Designing a minibinder for flavin reductase

A protein surface that mixes greasy side chains, charged groups and exposed backbone poses a chemical problem: a binder must cover nonpolar atoms while repaying every polar group it cuts off from water. The site here is such a surface, formed by helices, loops and strands of a flavin reductase from Paraburkholderia. All structures and outcomes below come from computation, with nothing measured.

Target sequence: MTRSQERKMDCTGVIQYPPVNESTFRNAMSKLVGSVHIVTSTGLSGDVGMTATAVCPISLVPPTLLVCLNQRSRTHDVAIASGVLSVNVLSDDQKILAEQFGIVSGGDMSARFASACWSRRSTGAPLLDNCAVALDCRVDSAHQVGTHSVLFCTVVDVTTYEKDGVLLYGARRYARYGLTR

Starting binder, 75 residues: MYRYDQFKNEKAFNKFLDLLAKKAGSPEVDKAVEIFRSTDDPDIKEFSLDQVDRLAVKSAGLGVKDFKELLKEAN

Structure prediction before any mutation:
Amino acid sequence: MTRSQERKMDCTGVIQYPPVNESTFRNAMSKLVGSVHIVTSTGLSGDVGMTATAVCPISLVPPTLLVCLNQRSRTHDVAIASGVLSVNVLSDDQKILAEQFGIVSGGDMSARFASACWSRRSTGAPLLDNCAVALDCRVDSAHQVGTHSVLFCTVVDVTTYEKDGVLLYGARRYARYGLTR
Amino acid sequence: MYRYDQFKNEKAFNKFLDLLAKKAGSPEVDKAVEIFRSTDDPDIKEFSLDQVDRLAVKSAGLGVKDFKELLKEAN
């Protein structure tokens, strides 16, 4: 009898499916290649933003997406409090901006925003000029799952820019993906 | 400007802060609101307002529905 077989049953005889450890899961998830986004919001004291990869379209009708945000981030708290956020899909030439908004010690949020040009449309959340696409969203609900919250959002405005490619992240590195080539 | 577009006027904003502090029931939120109202220093005002949002979420556990209800009541 192996240790894995012994751990499948609890004291009531019910089969258990224990989760993998954090290191195993983190390494597996590094194989998920995806587009890079900057998620922004605006709160009582101003604008916030962070780089995020965990964005997923849900429905066309209504136009819905989800965003997963770390509960420790300022952007997480502000998005929940304000009920608005933007999702800005980065073009392939915006790696430096992605890195600037990805810095864990985000004490100088105004410096991050000063490195690019931003617009506002329906919600007031900052929308990135000259990205691949900027999505203006209202937050419908948020659900805590471990270290993150899943925010379900309705897209209320869209700005699309003519860009040749998008920025990707996977295998712990950035890459470029051509949209027209 | 931060999310003033969500408030009908300054009276609604101040009512929102009162309702939020009451709903949170948190000494940390109460103190952040008190600091915001007691200072003319714009940097301290900005910091204390950031603390109001974050502490209402972190310390008092308020969610999206709570903030939407408070905003609706304040307006």

The starting binder meets the site through helices 1, 4 and 5. Every edit is in the binder, and each mutant is built on and compared with the current lead, which is initially the starting design. Since edits come in pairs, an outcome belongs to both together.

What happens with Q6Y in helix 1 and R54D in helix 4?

Prediction: The mutant ranks far worse, and its placement is too uncertain to assign contacts. In the current lead, Q6 hydrogen bonds to the backbone of target S82. R54 lies near the like charge of target R74, but forms a salt bridge with target D77 and a hydrogen bond to the target's R72 backbone. Aspartate may turn that attraction to D77 into repulsion.

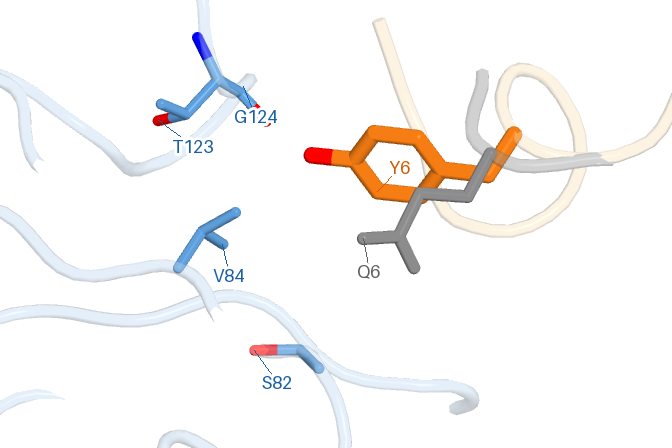
Q6Y overlaid on the earlier pose near target S82, V84 and T123, with the old side chain gray, the new one orange and target residues blue. Here and below, any dashes link polar atoms that lie close in one sampled model; the text counts only contacts that most of the models share.

How does R3K in helix 1 fare alongside K58D in helix 4?

Prediction: Far worse is how this pair ranks. K58 gives up its salt bridge to target D77 and its hydrogen bond to the target's Q71 backbone, and D58 finds no lasting partner. The binder adopts another pose, with position 3 leaving target G43, L44, A81 and S82 to take over those two interactions as lysine. Recovering a salt bridge need not rescue an interface.

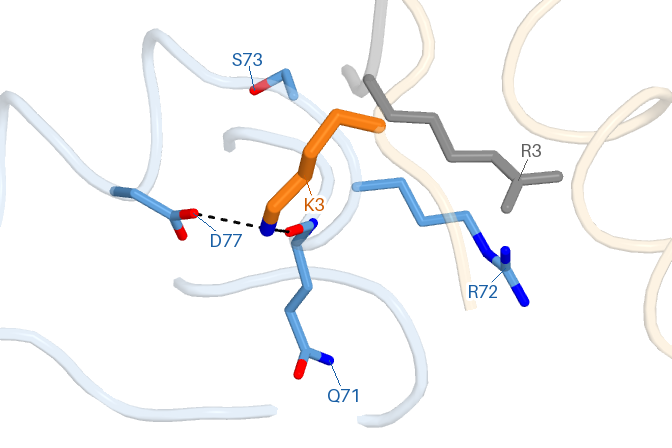
R3K near target Q71, R72 and D77, with the old binder overlaid on the new pose.

What follows from F7L, in the loop after helix 1, and V57A in helix 4?

Prediction: The pair ranks far worse and yields no reliable pose. In the current lead, F7 rests on target L44, and V57 on target D77 and I80. Both replacements are smaller, so they plausibly leave gaps at two separate parts of the site.

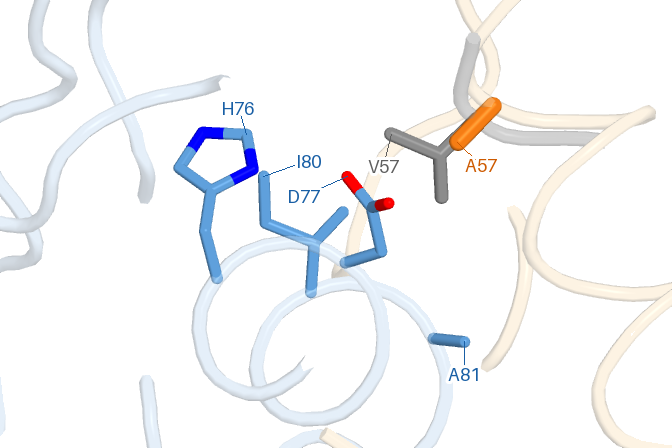
V57A overlaid on the earlier pose beside target D77, I80 and A81.

How do E46K and D53E, both in helix 4, affect the design?

Prediction: This mutant ranks better and becomes the current lead. K46 settles against target S45, which glutamate only grazed. E53 keeps aspartate's hydrogen bond to the target's L44 backbone and its packing on L44 and A81, and now reaches G43 too. One extra methylene may improve the fit while preserving the polar tip. Both edits carry forward, although binder V52 loses its packing on L44.

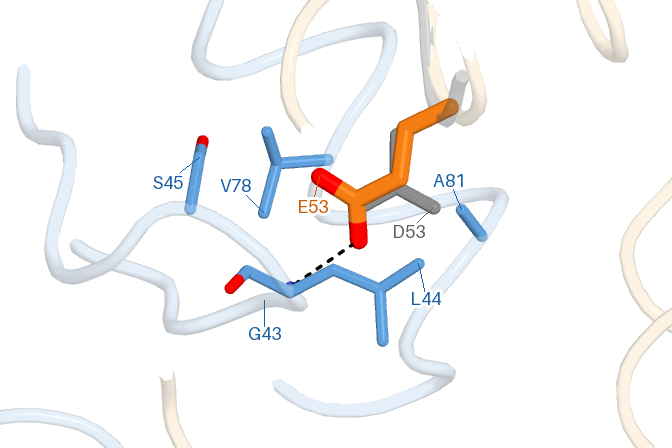
D53E among target G43, L44, S45 and A81.

What comes of Y2N and R3F, neighbors in helix 1?

Prediction: The ranking stays about the same, so neither edit is kept. F3 covers target G43, L44 and S82, where arginine in the current lead packs only on G43. N2 loses tyrosine's faint touch on target L44. The changes may offset each other, or both may matter little.

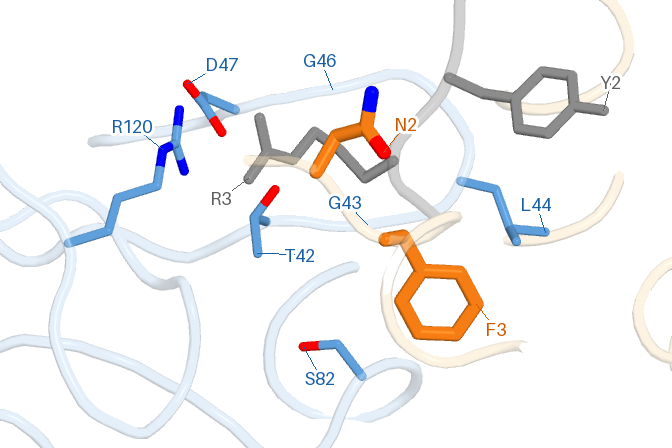
R3F and Y2N near target G43, L44, S82 and R120.

Where does Y2L in helix 1, with V52M in helix 4, leave the design?

Prediction: It ranks worse. Y2 and V52 only brush target L44, and neither replacement holds a steady contact. Such small losses do little to explain the result.

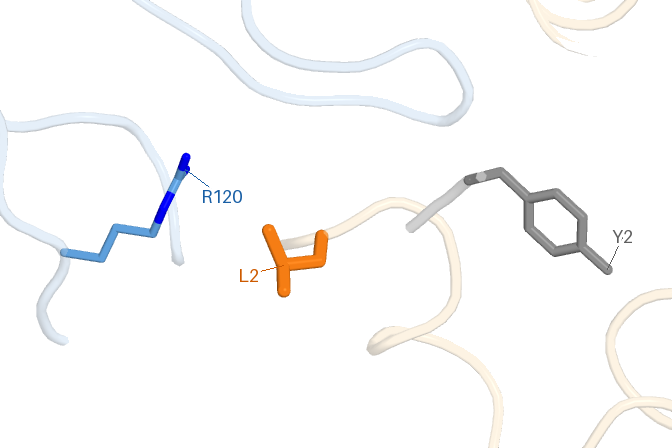
Y2L near target R120, with the old binder overlaid on the new pose.

What is the effect of D5Y in helix 1 together with L71R in helix 5?

Prediction: The combination ranks better and takes over as the current lead, retaining E46K and D53E. Where aspartate hardly met the target, Y5 lies against its R120, T123 and G124, offering that loop a broad ring. Binder L71 had no steady contact, whereas R71 packs on target S82 and hydrogen bonds to the backbone of A81 and S82. Arginine's long reach and multiple donors suit exposed carbonyls. These gains apparently outweigh losing F7's packing on target L44 and K68's hydrogen bond to the target's V139 backbone.

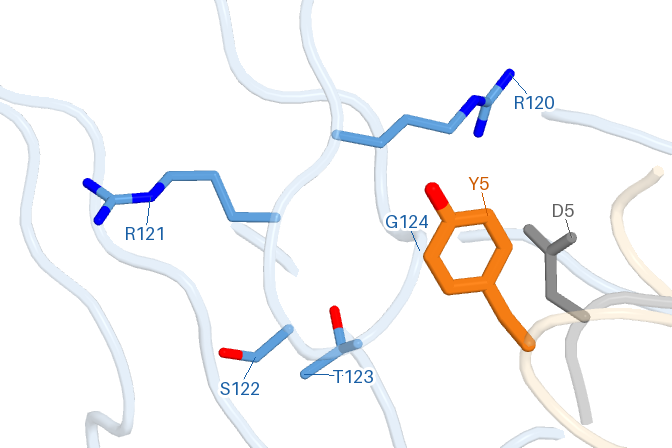
D5Y beside the target loop containing R120, T123 and G124.

What results from E53M in helix 4 and V64E in helix 5?

Prediction: The result ranks far worse. Methionine cannot reproduce E53's hydrogen bond to the target's L44 backbone, and lies instead against target D77, V78 and A81. E64 keeps valine's contact with target S141 but loses I80 and V139, nonpolar neighbors that probably suit a carboxylate poorly. A new hydrogen bond from binder D50 to target S45 does not compensate.

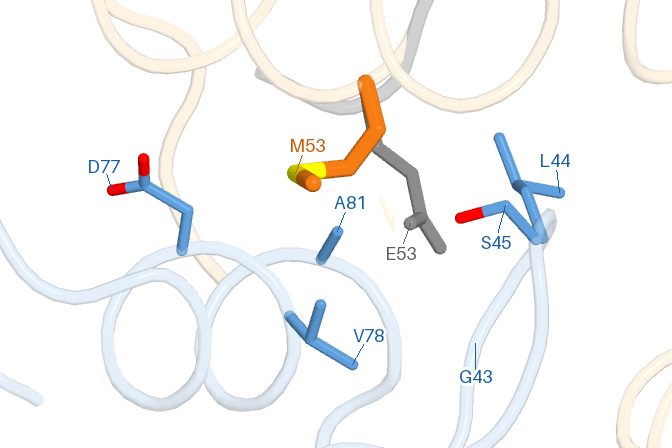
E53M among target L44, D77, V78 and A81.

How does the binder respond to Q6R in helix 1 and F67S in helix 5?

Prediction: It ranks worse. R6 improves on glutamine's glancing contacts, hydrogen bonding to the target's S82 backbone and packing on V84. S67 bonds to the backbone of target I80 and A81, and binder R54 and V57 also gain contacts. Yet phenylalanine's packing on I80 is gone, suggesting that the added hydrogen bonds cannot replace a large nonpolar surface.

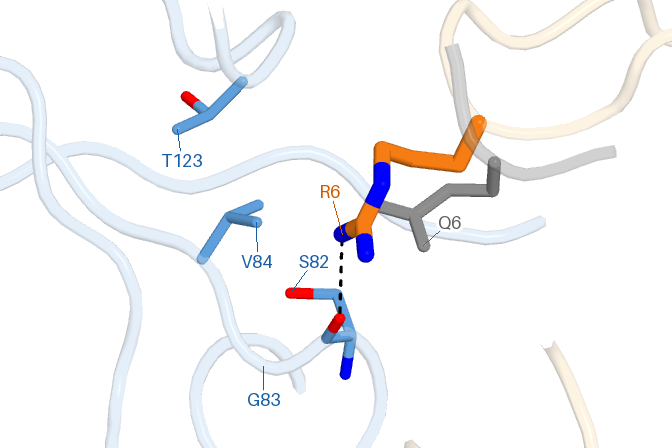
Q6R near target S82, V84 and T123.

What do F67V and R71S, both in helix 5, do to the ranking?

Prediction: This mutant ranks far worse. V67 still touches target A81 but, unlike phenylalanine, misses I80. S71 loses arginine's hydrogen bonds to target A81 and S82 and makes no stable contact. Both side chains appear too short to do their predecessors' work.

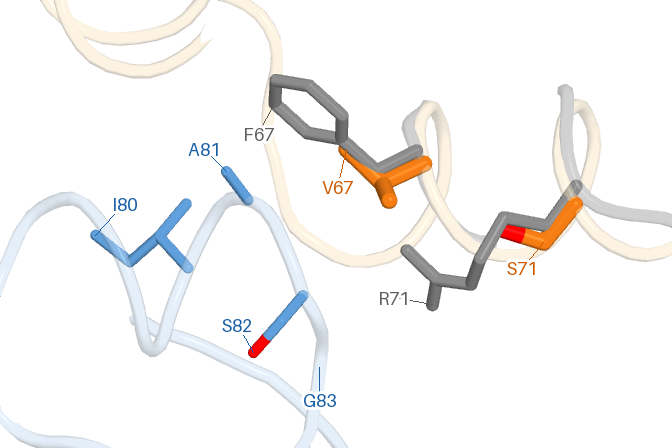
F67V and R71S facing target I80, A81 and S82.

How about L49R in helix 4 with R71M in helix 5?

Prediction: Together they rank worse. R49 preserves leucine's packing on target L44 and adds a hydrogen bond to its backbone. M71 is long but has no side-chain donors, and it only skims target A81 and S82, which hints that arginine supplies more than length. Elsewhere, binder Y4 and K68 gain contacts, while Y5 slips off target T123 and F16 off L44.

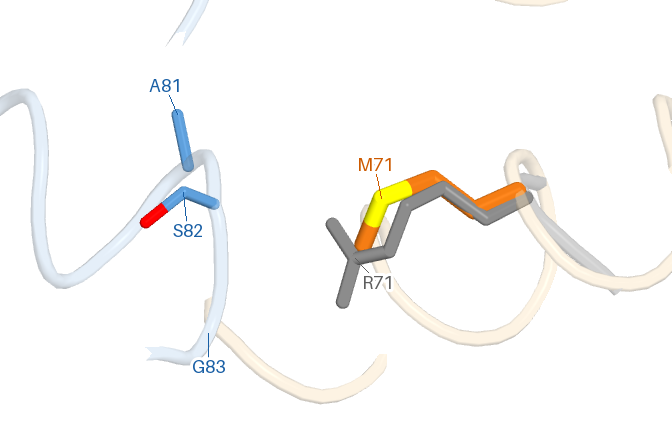
R71M beside target A81, S82 and G83.

What happens on combining E53K in helix 4 with F67N in helix 5?

Prediction: The design ranks far worse, with no dependable pose. Lysine reverses the charge at position 53 and cannot accept a hydrogen bond as glutamate can at the target's L44 backbone. Asparagine removes the ring that covers target I80 and A81. Either change could unsettle the interface.

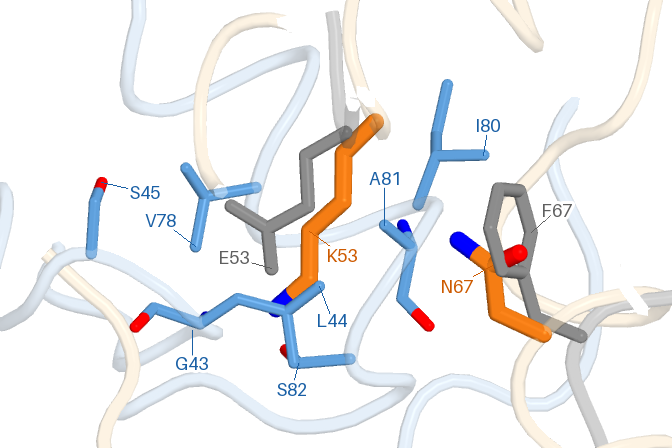
E53K and F67N overlaid on the earlier pose near target L44, I80 and A81.

How does Y2H in helix 1 work with E53S in helix 4?

Prediction: The mutant ranks worse. In the current lead, Y2 packs on target G43 and L44, but histidine only grazes G43. S53 loses glutamate's backbone hydrogen bond and scarcely reaches target L44 and A81. Polarity without sufficient length seems inadequate here.

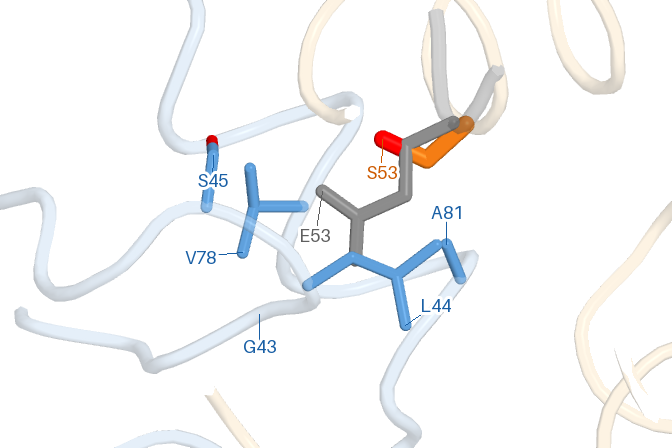
E53S near target G43, L44 and A81.

What is the outcome of L49I and E53L, a turn apart in helix 4?

Prediction: The pair ranks far worse. I49 keeps leucine's contact with target L44 and adds S45. L53 also packs on L44, but gives up glutamate's hydrogen bond and its contacts with target G43 and A81. Binder Q6 and D50 gain contacts, while K58 loses packing on target D77. Covering L44 may be insufficient when its backbone loses a polar partner.

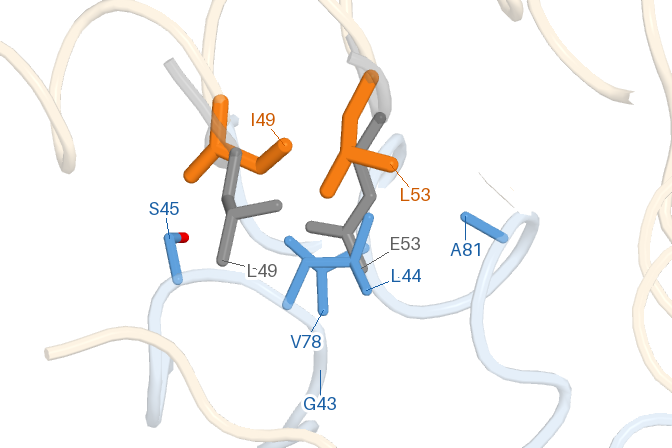
E53L and L49I around target G43, L44, S45 and A81.

What do R54E and K58M in helix 4 bring about?

Prediction: They rank worse than the current lead. Both salt bridges to target D77 disappear, and E54 places a like charge beside it. M58 packs on target Q71 without lysine's hydrogen bond to its backbone. Binder D50 gains a hydrogen bond to target S45, but the lost charge pairing probably matters more.

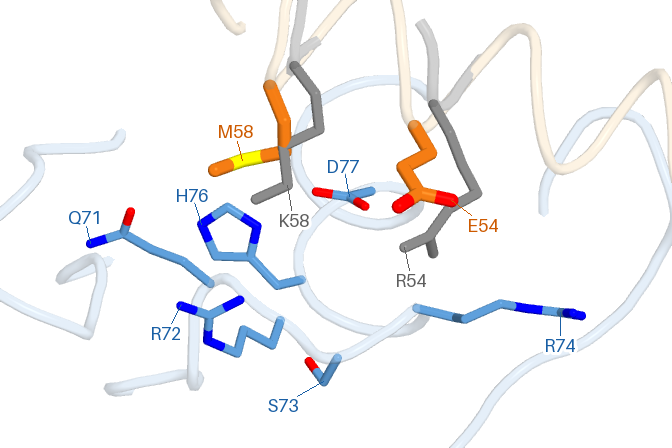
K58M and R54E near target Q71, R74 and D77.

How does the design fare with E53F in helix 4 and F67Y in helix 5?

Prediction: It ranks far worse and cannot be placed with confidence. Phenylalanine at 53 is bulky and lacks the group that bonds to the target's L44 backbone. Tyrosine adds a hydroxyl to the ring lying on target I80 and A81. Given the other replacements at 53, E53F is a plausible cause, but F67Y cannot be judged separately.

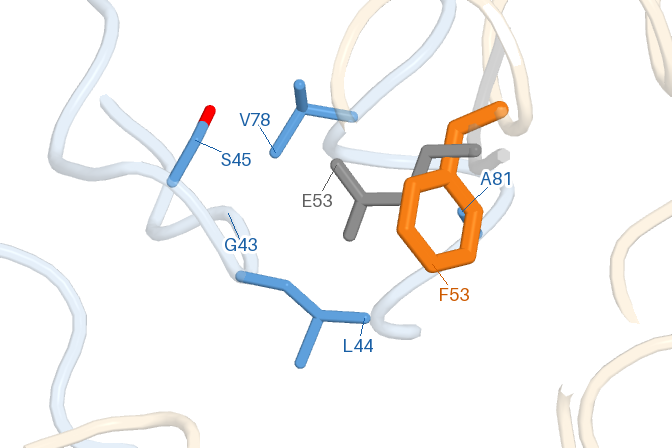
E53F overlaid on the earlier pose near target G43, L44 and A81.

What follows when helix 4 carries R54W and K58Y?

Prediction: With these rings, the binder ranks far worse. W54 only brushes target D77, and Y58 makes marginal contact with target Q71. Both salt bridges and the hydrogen bond to the Q71 backbone are lost, so aromatic bulk seems a poor substitute for flexible, positively charged side chains.

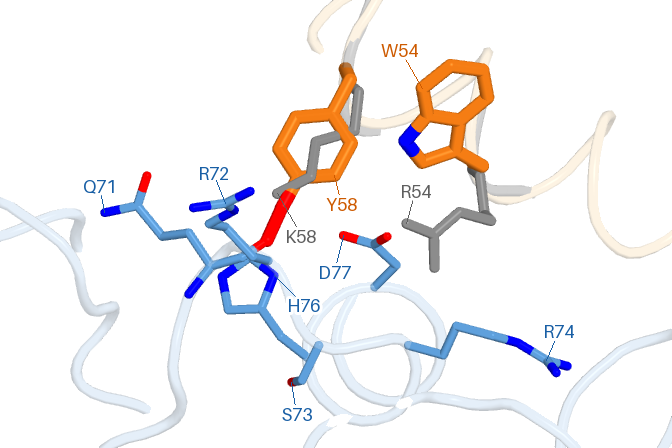
K58Y and R54W near target Q71, R74 and D77.

What comes of Y2F in helix 1 and V64M in helix 5?

Prediction: This pair ranks worse. F2 lacks only tyrosine's hydroxyl, yet loses its packing on target G43 and L44. M64 retains valine's contacts with target I80, V139 and S141 and adds D140, while binder K46 gains a hydrogen bond to target S110. The loss at position 2 may dominate, but the contacts do not settle the cause.

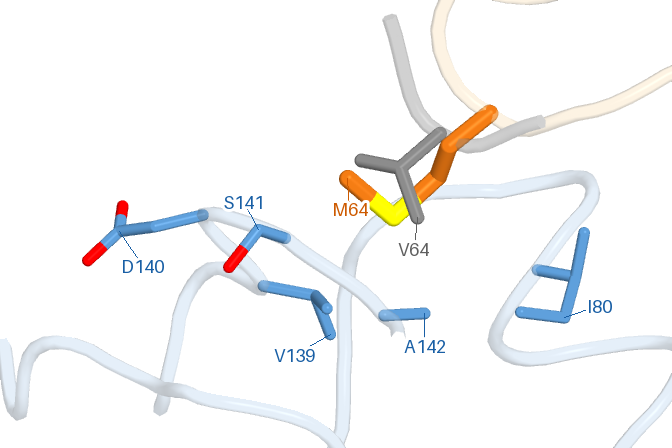
V64M against target I80, V139, D140 and S141.

The best design overall carries D5Y, E46K, D53E and L71R. It ranks far better than the start, and its interface is predicted with confidence.

Final binder: MYRYYQFKNEKAFNKFLDLLAKKAGSPEVDKAVEIFRSTDDPDIKKFSLDQVERLAVKSAGLGVKDFKELRKEAN

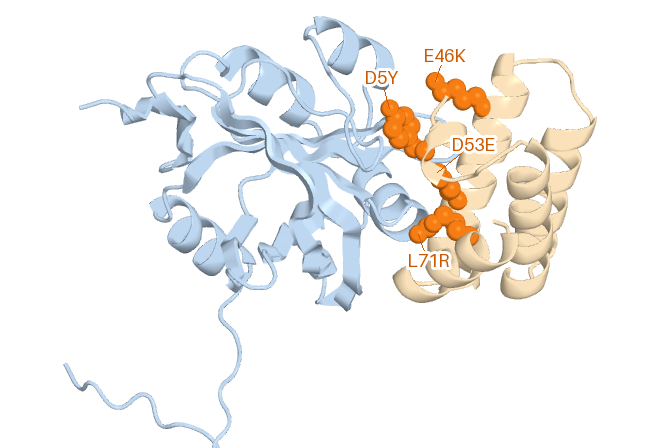
The final complex, with the target pale blue, the binder pale orange and side chains that differ from the start as orange spheres.

The predictions favor a binder that surrounds target L44 with nonpolar surface, here from Y2, F13, F16 and L49, while glutamate at 53 hydrogen bonds to its backbone. They favor nonpolar V57, V64 and F67 over target I80, with V64 extending to V139 and F67 to A81. Charges are complementary: binder R54 and K58 pair with target D77, and binder D50 with target R74. At the edges, the favored choices are tyrosine at 5 against the target's R120 to G124 loop, lysine at 46 against target S45, and arginine at 71 bonding to the target's A81 and S82 backbone.

With the caution that no edit is tested alone, the predictions disfavor acidic or aromatic replacements at 54 and 58, nonpolar, basic or very short side chains at 53, smaller ones at 57 and 67, a negative charge at 64, and removing the long hydrogen bond donor at 71.